# Tuning a nanobody against a DUF3168 domain-containing protein

A phenylalanine sits on a strand beside an alanine-rich helix, with charged side chains around the edges. This patch of a DUF3168 domain-containing protein is our target site. All structures and binding effects here come from computation rather than measurement.

Target sequence: MSYTSGAALQAAVFDLLSGDAALGALLDGGIHDAPVPGTPSGSHVFLGPEDVIDRSDASGPGSEHRFTVSIVSDAPGFRRAKEIAARIGAILPEAPLALSEGRLVGLWFDRAQARRIEGGAVRRIDLRFRARIEG

Starting nanobody: EVQLLESGGGLVQPGGSLRLSCAASGRTFRIPIMAWFRQAPGKERELVSEIVLGFLIEYADSVKGRFTISRDNSKNTLYLQMNSLKPEDTAVYYCNAIRITLATESEYWGQGTLVTVSS

The predicted pose of the binder on its target:
């Protein structure tokens, strides 16, 4: 059985971010498509949970995907985490993602939220995106 | 091809307030980072406040609690509300923007607006 359009989107986002040299230069822990146990040191990006909403119409199948890209960093202050967020928030919307299934109609940045975790030692920024996929 | 124009500077007494504006024109889409810097005579330019993606804000320690940055994307305008001004806030204030695309990253500066805090 084939993967869903959500799996295709997740893979395409992972490939885009992993292939971006400027983003790679900001990260010392890498990009992950699943949570890593514990609190890893350094600056990391995680692809978070995805909500899928059926948006099929008379023209055919379609869906809306809402997903989070999370930045976690133990660097002092929020400067490094904000640099990473700025890069992702700028390059991911309207990126020409090649999906293995379905066709990306659009991808949009919704909002960002920052917080401290681990008693203030670690900064987390969550970037929320919305994508529309047909087929 | 992004142009930044600051306004709102002037002379104000200690304890007073000013509101700076920075109007962006030209290719104003995909500007994830906007900021205010200042440069006092004989000093290096320093970051005052930064707003990333319209949500993520940072302030220099010396202005926390007194200054508020905000951005109106519909008007392509960045603001700095400066309250409880002190003589050490005297400087030329510069608007800064960083435009980021897959291909390029470009930094833009305004001409600056003078703020003088004096009796």
């Amino acid at each position: 059985m084939s993967y869903t359009s959500g799996a295709a989107l997740q893979a395409a986002v992972f490939d885009l971010l992993s292939g971006d040299a400027a983003l790679g230069a900001l990260l010392d822990g890498g990009i992950h498509d699943a949570p890593v146990p514990g609190t890893p040191s350094g600056s990391h990006v995680f692809l978070g949970p995805e909500d899928v909403i059926d948006r099929s119409d008379a023209s055919g199948p379609g869906s809306e995907h809402r997903f989070t890209v999370s930045i976690v960093s133990d660097a002092p202050g929020f400067r490094r985490a904000k640099e990473i967020a700025a890069r992702i928030g700028a390059i991911l919307p309207e990126a020409p993602l090649a999906l293995s299934e379905g066709r990306l109609v659009g991808l949009w940045f919704d909002r960002a939220q920052a917080r401290r975790i681990e008693g203030g030692a670690v900064r987390r920024i969550d970037l929320r995106f919305r994508a529309r996929i047909e087929g | 091809e992004v142009q930044l124009l600051e306004s709102g500077g002037g002379l104000v007494q200690p304890g007073g307030s000013l509101r700076l504006s920075c109007a962006a024109s030209g290719r104003t889409f995909r500007i994830p980072i906007m900021a205010w810097f200042r440069q006092a005579p004989g000093k290096e330019r320093e970051l005052v406040s930064e707003i990333v993606l319209g949500f993520l804000i940072e302030y220099a320690d010396s202005v926390k609690g007194r200054f508020t940055i905000s951005r109106d994307n519909s008007k392509n305008t960045l603001y700095l509300q400066m309250n409880s001004l002190k003589p050490e806030d005297t400087a030329v204030y510069y608007c800064n923007a960083i435009r980021i695309t897959l291909a390029t990253e470009s930094e833009y500066w305004g001409q600056g607006t003078l703020v003088t805090v004096s009796s």

Numbering is sequential along each chain, not an antibody scheme. Every mutation is in the binder, and each mutant is compared with its parent, the best design so far.

## L to I at position 53, T to S at position 101

True or false: this pair weakens predicted binding.

Result: True, by a wide margin, and the mutant has no reliable pose. In the parent, L53 in CDR2 rests against target A85, A86, G89 and F109, while T101 in CDR3 only grazes target R87 and I91. Position 53 is the likelier culprit, but this mutant cannot separate them.

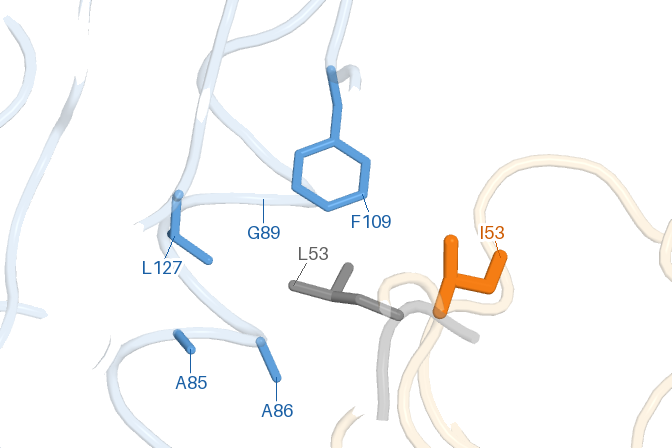
L to I at position 53, overlaid on the parent's pose near target A85, A86, G89 and F109, with the old side chain gray, the new one orange and the target blue. Dashes in these pictures mark polar contacts in a single prediction; the text goes by what most predictions agree on, which may be fewer bonds.

## F to D at position 29, E to D at position 58

Is this mutant predicted to bind more tightly than the parent?

Result: Yes, more tightly. Position 29 in CDR1 has no lasting target contact either way. In CDR2, E58 forms a salt bridge with target K82, which the shorter D58 only brushes. The contacts do not explain the gain. Both mutations carry forward.

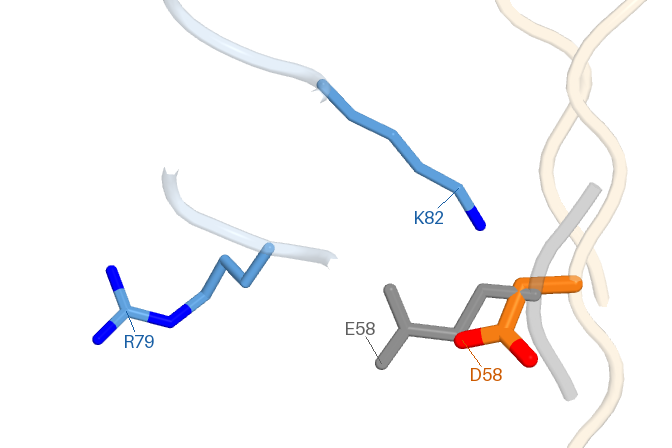
E to D at position 58, with target R79 and K82.

## L to I at position 53

Which way does this mutation alone shift predicted affinity?

Result: Sharply downward, with no trustworthy pose. Isoleucine matches leucine in size but branches nearer the backbone. The spot between the target's helix and F109 therefore seems to select for shape as well as hydrophobicity.

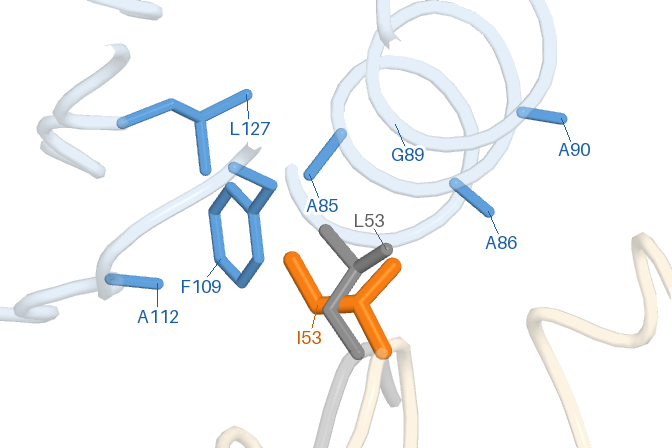
L to I at position 53, with target A85, A86, G89 and F109.

## L to R at position 53, F to L at position 55

Could these mutations boost predicted binding?

Result: No, it falls steeply, and the pose is uncertain. Arginine brings a charge to L53's nonpolar spot. Leucine removes the CDR2 ring that lies along the target strand from F109 to A112. Either could hurt.

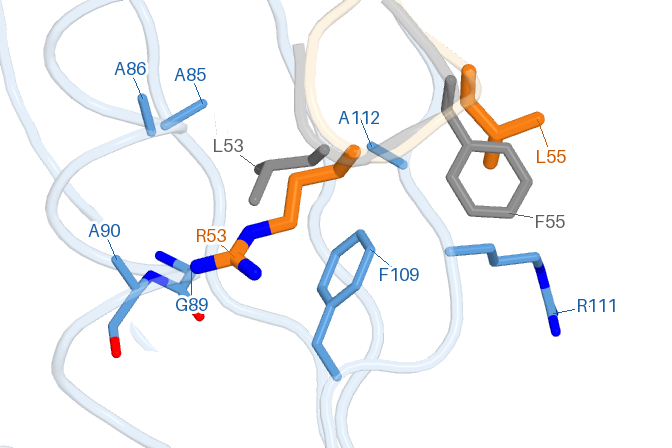
L to R at position 53 and F to L at position 55, overlaid on the parent's pose near target A86, F109 and R111.

## L to S at position 56

True or false: this mutation lowers predicted affinity.

Result: True, greatly, and no dependable pose emerges. L56 in CDR2 nestles against target K82, A112 and I125. Small, polar serine probably leaves that largely hydrophobic space unfilled.

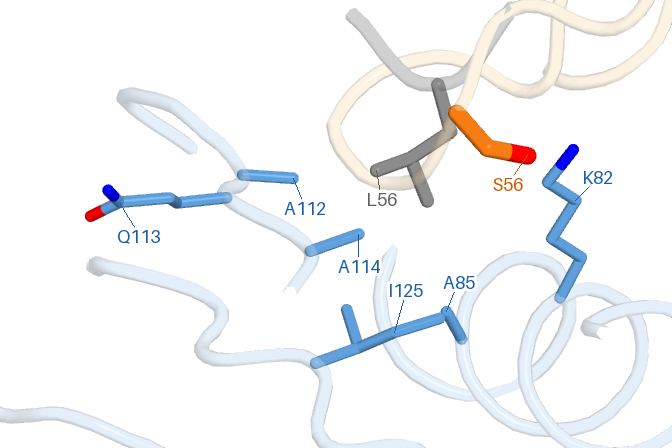
L to S at position 56, overlaid on the parent's pose near target K82, A112 and I125.

## L to I at position 56, E to Q at position 105

Should we expect this mutant to bind more tightly than the parent?

Result: Yes, it is predicted to. I56 keeps leucine's contacts and adds target A114, while position 105 in CDR3 makes no stable contact before or after. Binder E50 also gains a salt bridge to target K82, and binder L102 a backbone hydrogen bond to target R87. A snugger fit at 56 is plausible, though removing the charge at 105 may contribute. Both mutations carry forward.

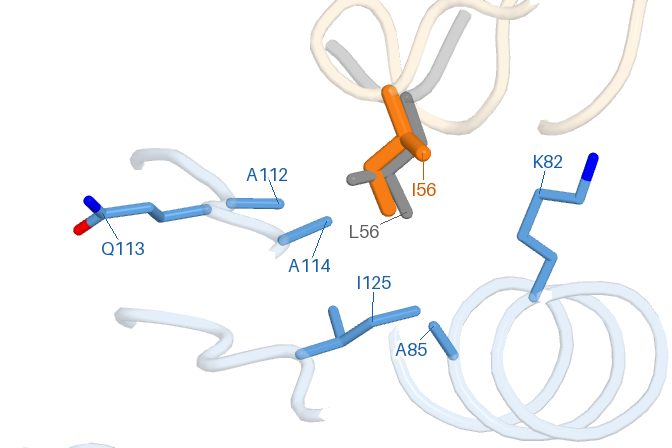
L to I at position 56, with target K82, A112, A114 and I125.

## L to N at position 102

In which direction does this mutation move modelled affinity?

Result: Far downward. L102 in CDR3 leans on target I91 and E94, with backbone hydrogen bonds to target R87 and E94. Asparagine keeps only the bond to R87. Binder R30 also loses target E94, and binder P32 loses target A90, suggesting that leucine's nonpolar bulk steadies this whole edge.

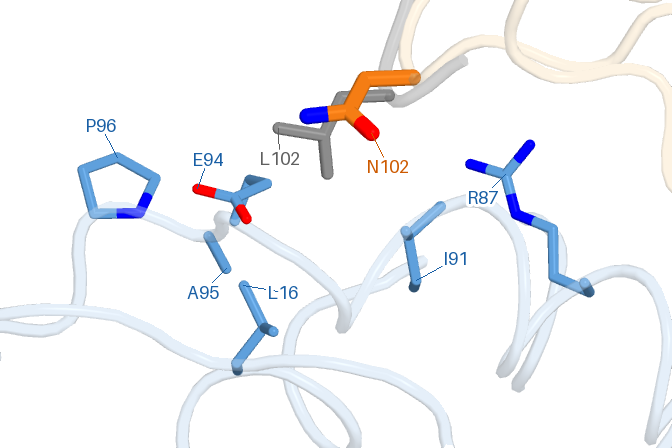
L to N at position 102, with target R87, I91 and E94.

## R to L at position 30

Might this mutation strengthen binding?

Result: No, it is predicted to weaken it. R30 in CDR1 both lies against target E94 and forms a salt bridge with it. Leucine still touches E94 but cannot pair with its charge, which probably explains the loss.

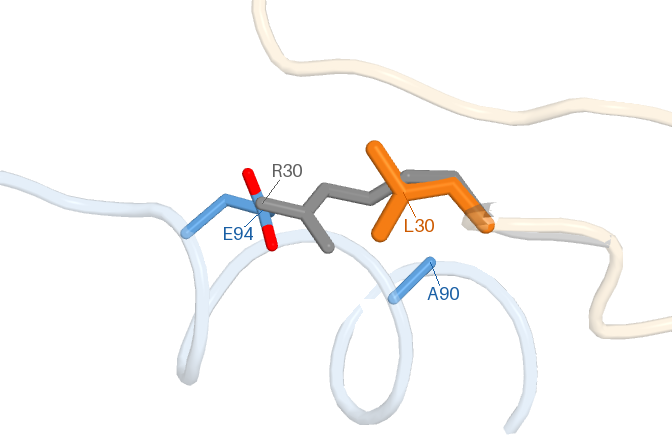
R to L at position 30, with target A90 and E94.

## R to H at position 30, F to L at position 55

True or false: this pair makes a weaker binder in the prediction.

Result: True, much weaker. Mostly neutral histidine offers target E94 a hydrogen bond in place of the salt bridge, and L55 loses target D110. Binder I56 also slips from target A114, and binder L102 loses its bond to target R87. The blame cannot be divided.

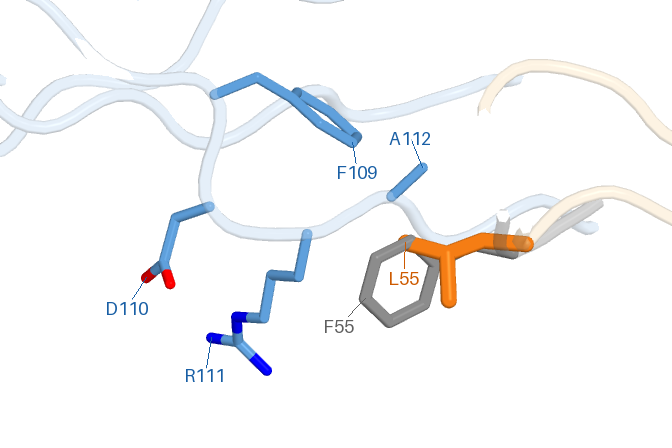
F to L at position 55, with target F109, D110, R111 and A112.

## L to F at position 53

Does this mutant hold the target more tightly than the parent in the model?

Result: No, far less tightly, and it finds no convincing pose. The ring may be too bulky for the space by target G89 and F109. Together with the isoleucine result, this points to a close fit around leucine.

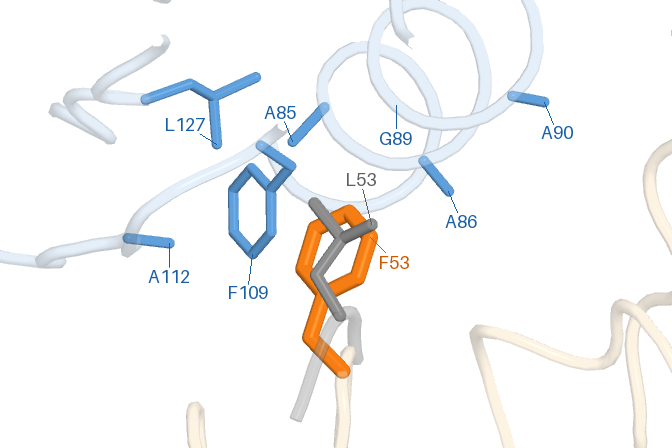
L to F at position 53, with target A85, A86, G89 and F109.

## I to L at position 33

Which way would you expect this mutation to push affinity?

Result: Neither way; predicted affinity is about unchanged. In CDR1, L33 keeps isoleucine's contact with target A86 and adds target E83. Binder F37 and E50 engage target R79, but binder K64 approaches the like-charged target R116. These effects may cancel. The parent keeps I33.

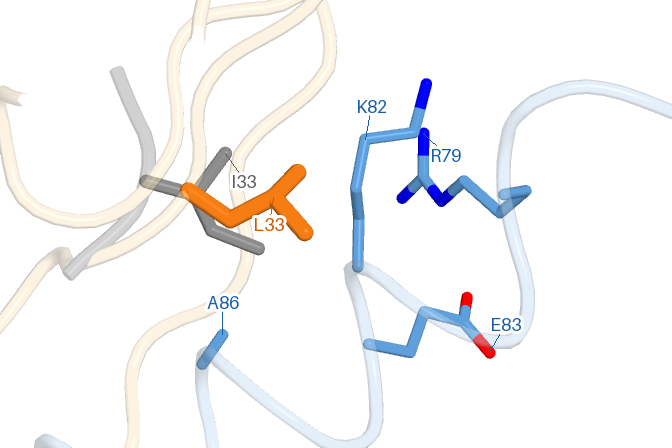
I to L at position 33, with target R79, K82, E83 and A86.

## F to Y at position 55

Could this mutation improve binding?

Result: Yes, predicted binding improves. Tyrosine preserves the ring's contacts from target F109 to A112 and adds a hydrogen bond to the backbone of target D110. Its hydroxyl probably supplies the gain without disturbing the packing. Y55 carries forward.

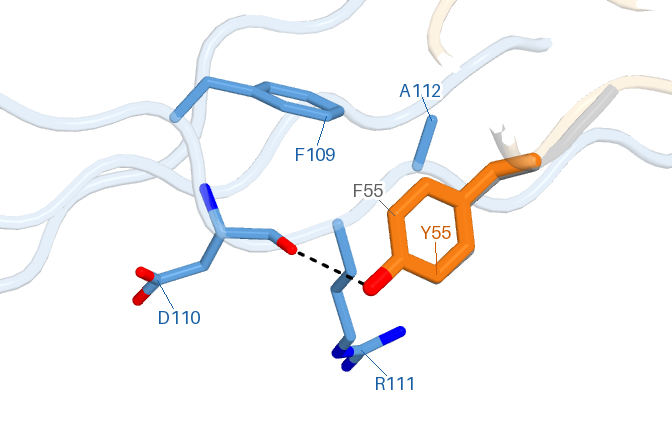
F to Y at position 55, with target F109, D110, R111 and A112.

## V to I at position 52, I to M at position 56

True or false: these mutations reduce computed affinity.

Result: True, substantially. In CDR2, I52 touches target K82 and A86 just as valine does, while M56 loses target K82. Crowding at 52 or a looser fit from flexible methionine could be responsible.

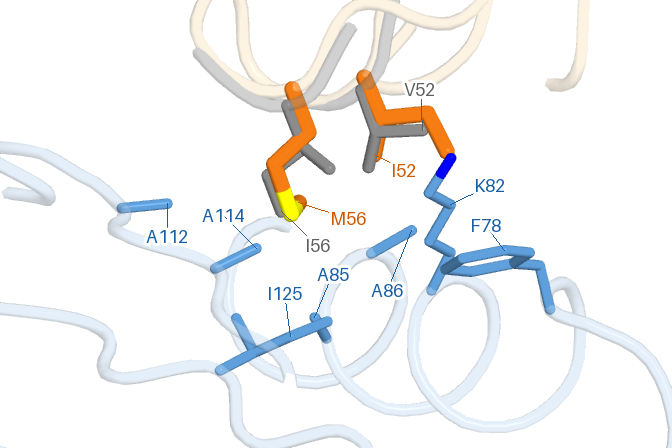
V to I at position 52 and I to M at position 56, with target K82, A86, A112 and I125.

## Y to M at position 55

Is tighter binding than the parent's expected from this mutant?

Result: No, predicted binding is weaker. Methionine keeps only target A112, giving up the rest of the strand and the hydrogen bond. Binder I56 also loses target A114. A flat ring seems to cover this strand better than a thin chain does.

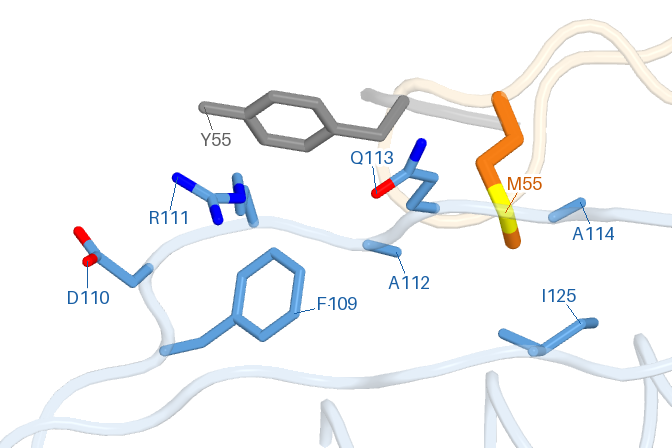
Y to M at position 55, with target F109, D110, R111 and A112.

## V to T at position 52

Where does this mutation take predicted affinity?

Result: Steeply down, with the pose left in doubt. Threonine has nearly valine's shape but swaps a methyl for a hydroxyl. Against target A86 and the hydrocarbon stem of target K82, that polar group may lack a partner.

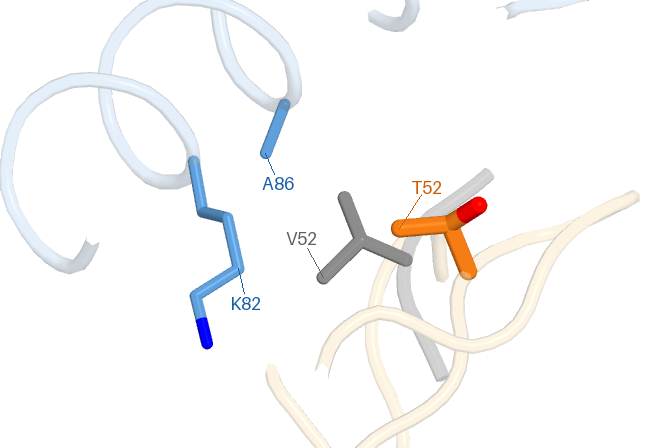
V to T at position 52, overlaid on the parent's pose near target K82 and A86.

## Y to W at position 55, I to L at position 100

Can this pair raise modelled affinity?

Result: No, it drops heavily. Tryptophan loses both the packing and the hydrogen bond at target D110. In CDR3, L100 keeps target A86 and A90 but loses target R87. Both stay hydrophobic, so shape may be the issue, though neither is tested alone.

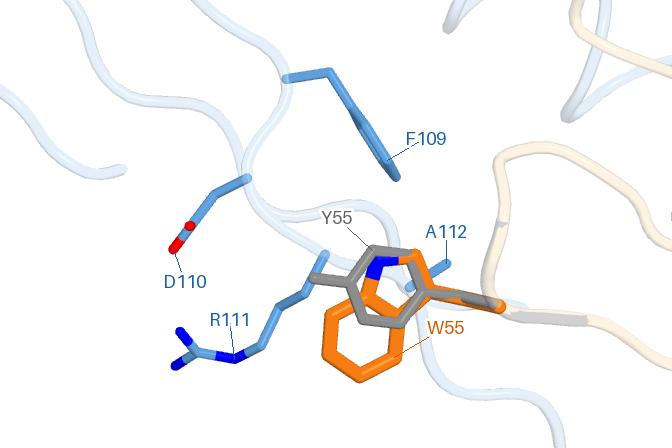
Y to W at position 55, with target F109, D110, R111 and A112.

## I to F at position 33

True or false: this mutation weakens binding in the model.

Result: True. F33 leaves target A86 and only skims target R79, and a new contact between binder L102 and target A95 does not compensate. Since leucine is tolerated, position 33 seems to suit a medium aliphatic side chain.

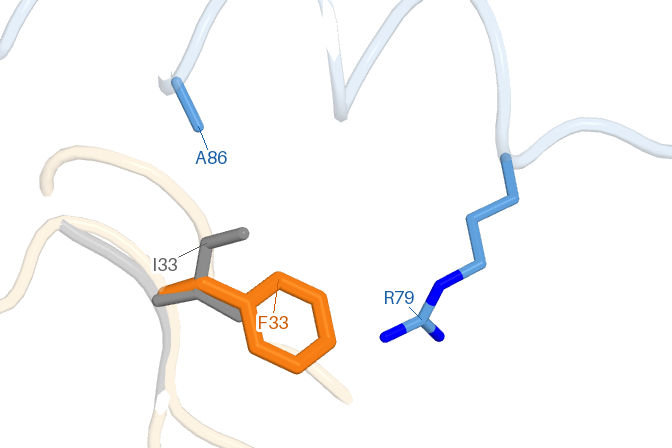
I to F at position 33, with target R79 and A86.

## I to Y at position 33, I to W at position 100

Is this mutant computed to bind more tightly than the parent?

Result: No, far less tightly, with no credible pose. Both isoleucines sit against the target helix at A86, with I100 also reaching target R87 and A90. Large rings may hold the binder off this surface, although their separate effects are unknown.

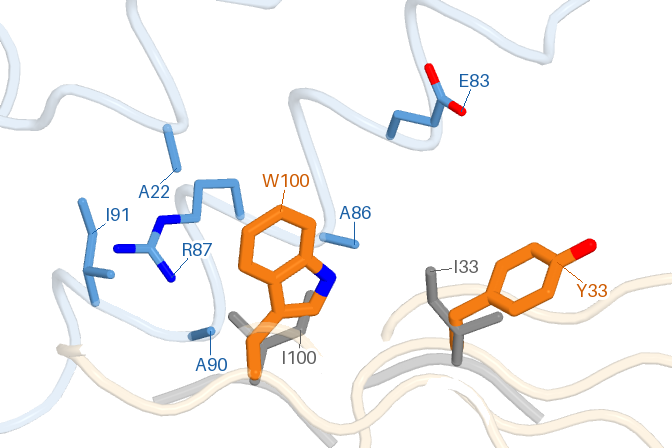
I to Y at position 33 and I to W at position 100, with target E83, A86, R87 and A90.

## The final design

The best design is the F to Y mutant at position 55, which also carries D29, I56, D58 and Q105. It is predicted to bind far better than the start, with a confidently modelled interface.

Final sequence: EVQLLESGGGLVQPGGSLRLSCAASGRTDRIPIMAWFRQAPGKERELVSEIVLGYIIDYADSVKGRFTISRDNSKNTLYLQMNSLKPEDTAVYYCNAIRITLATQSEYWGQGTLVTVSS

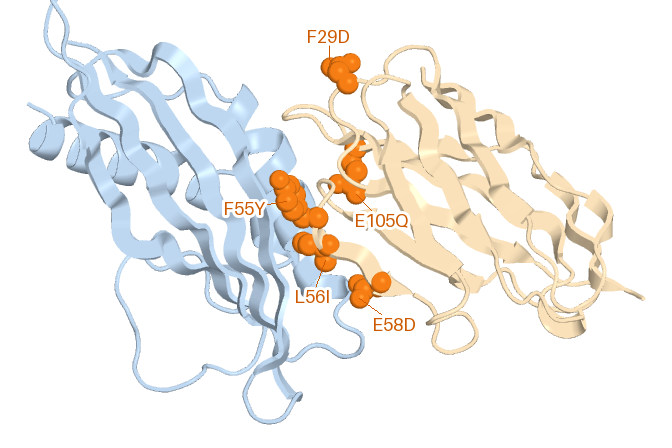
The final complex, with the target pale blue, the binder pale orange and side chains that differ from the start as orange spheres.

## What this target wants

The predictions favor a closely fitted, nonpolar CDR2. That means leucine at 53 between the target's helix and F109, valine at 52 against target A86, and isoleucine or leucine at 56 by target A112 and I125. At 55 they favor a ring along the strand, preferably tyrosine, which also bonds to the backbone of target D110.

Along the helix, the favored design keeps P32, isoleucine at 100 and leucine at 102, with either isoleucine or leucine at 33. Charges pair at the rim, where binder R30 meets target E94. Binder E50 and D58 both form salt bridges with target K82 in the final model, though neither is tested alone.

The predictions disfavor polar replacements at 52, 56 and 102, rings at 33 and 53, and loss of the ring at 55 or the charge at 30. At 53, even isoleucine is predicted to be a poor substitute.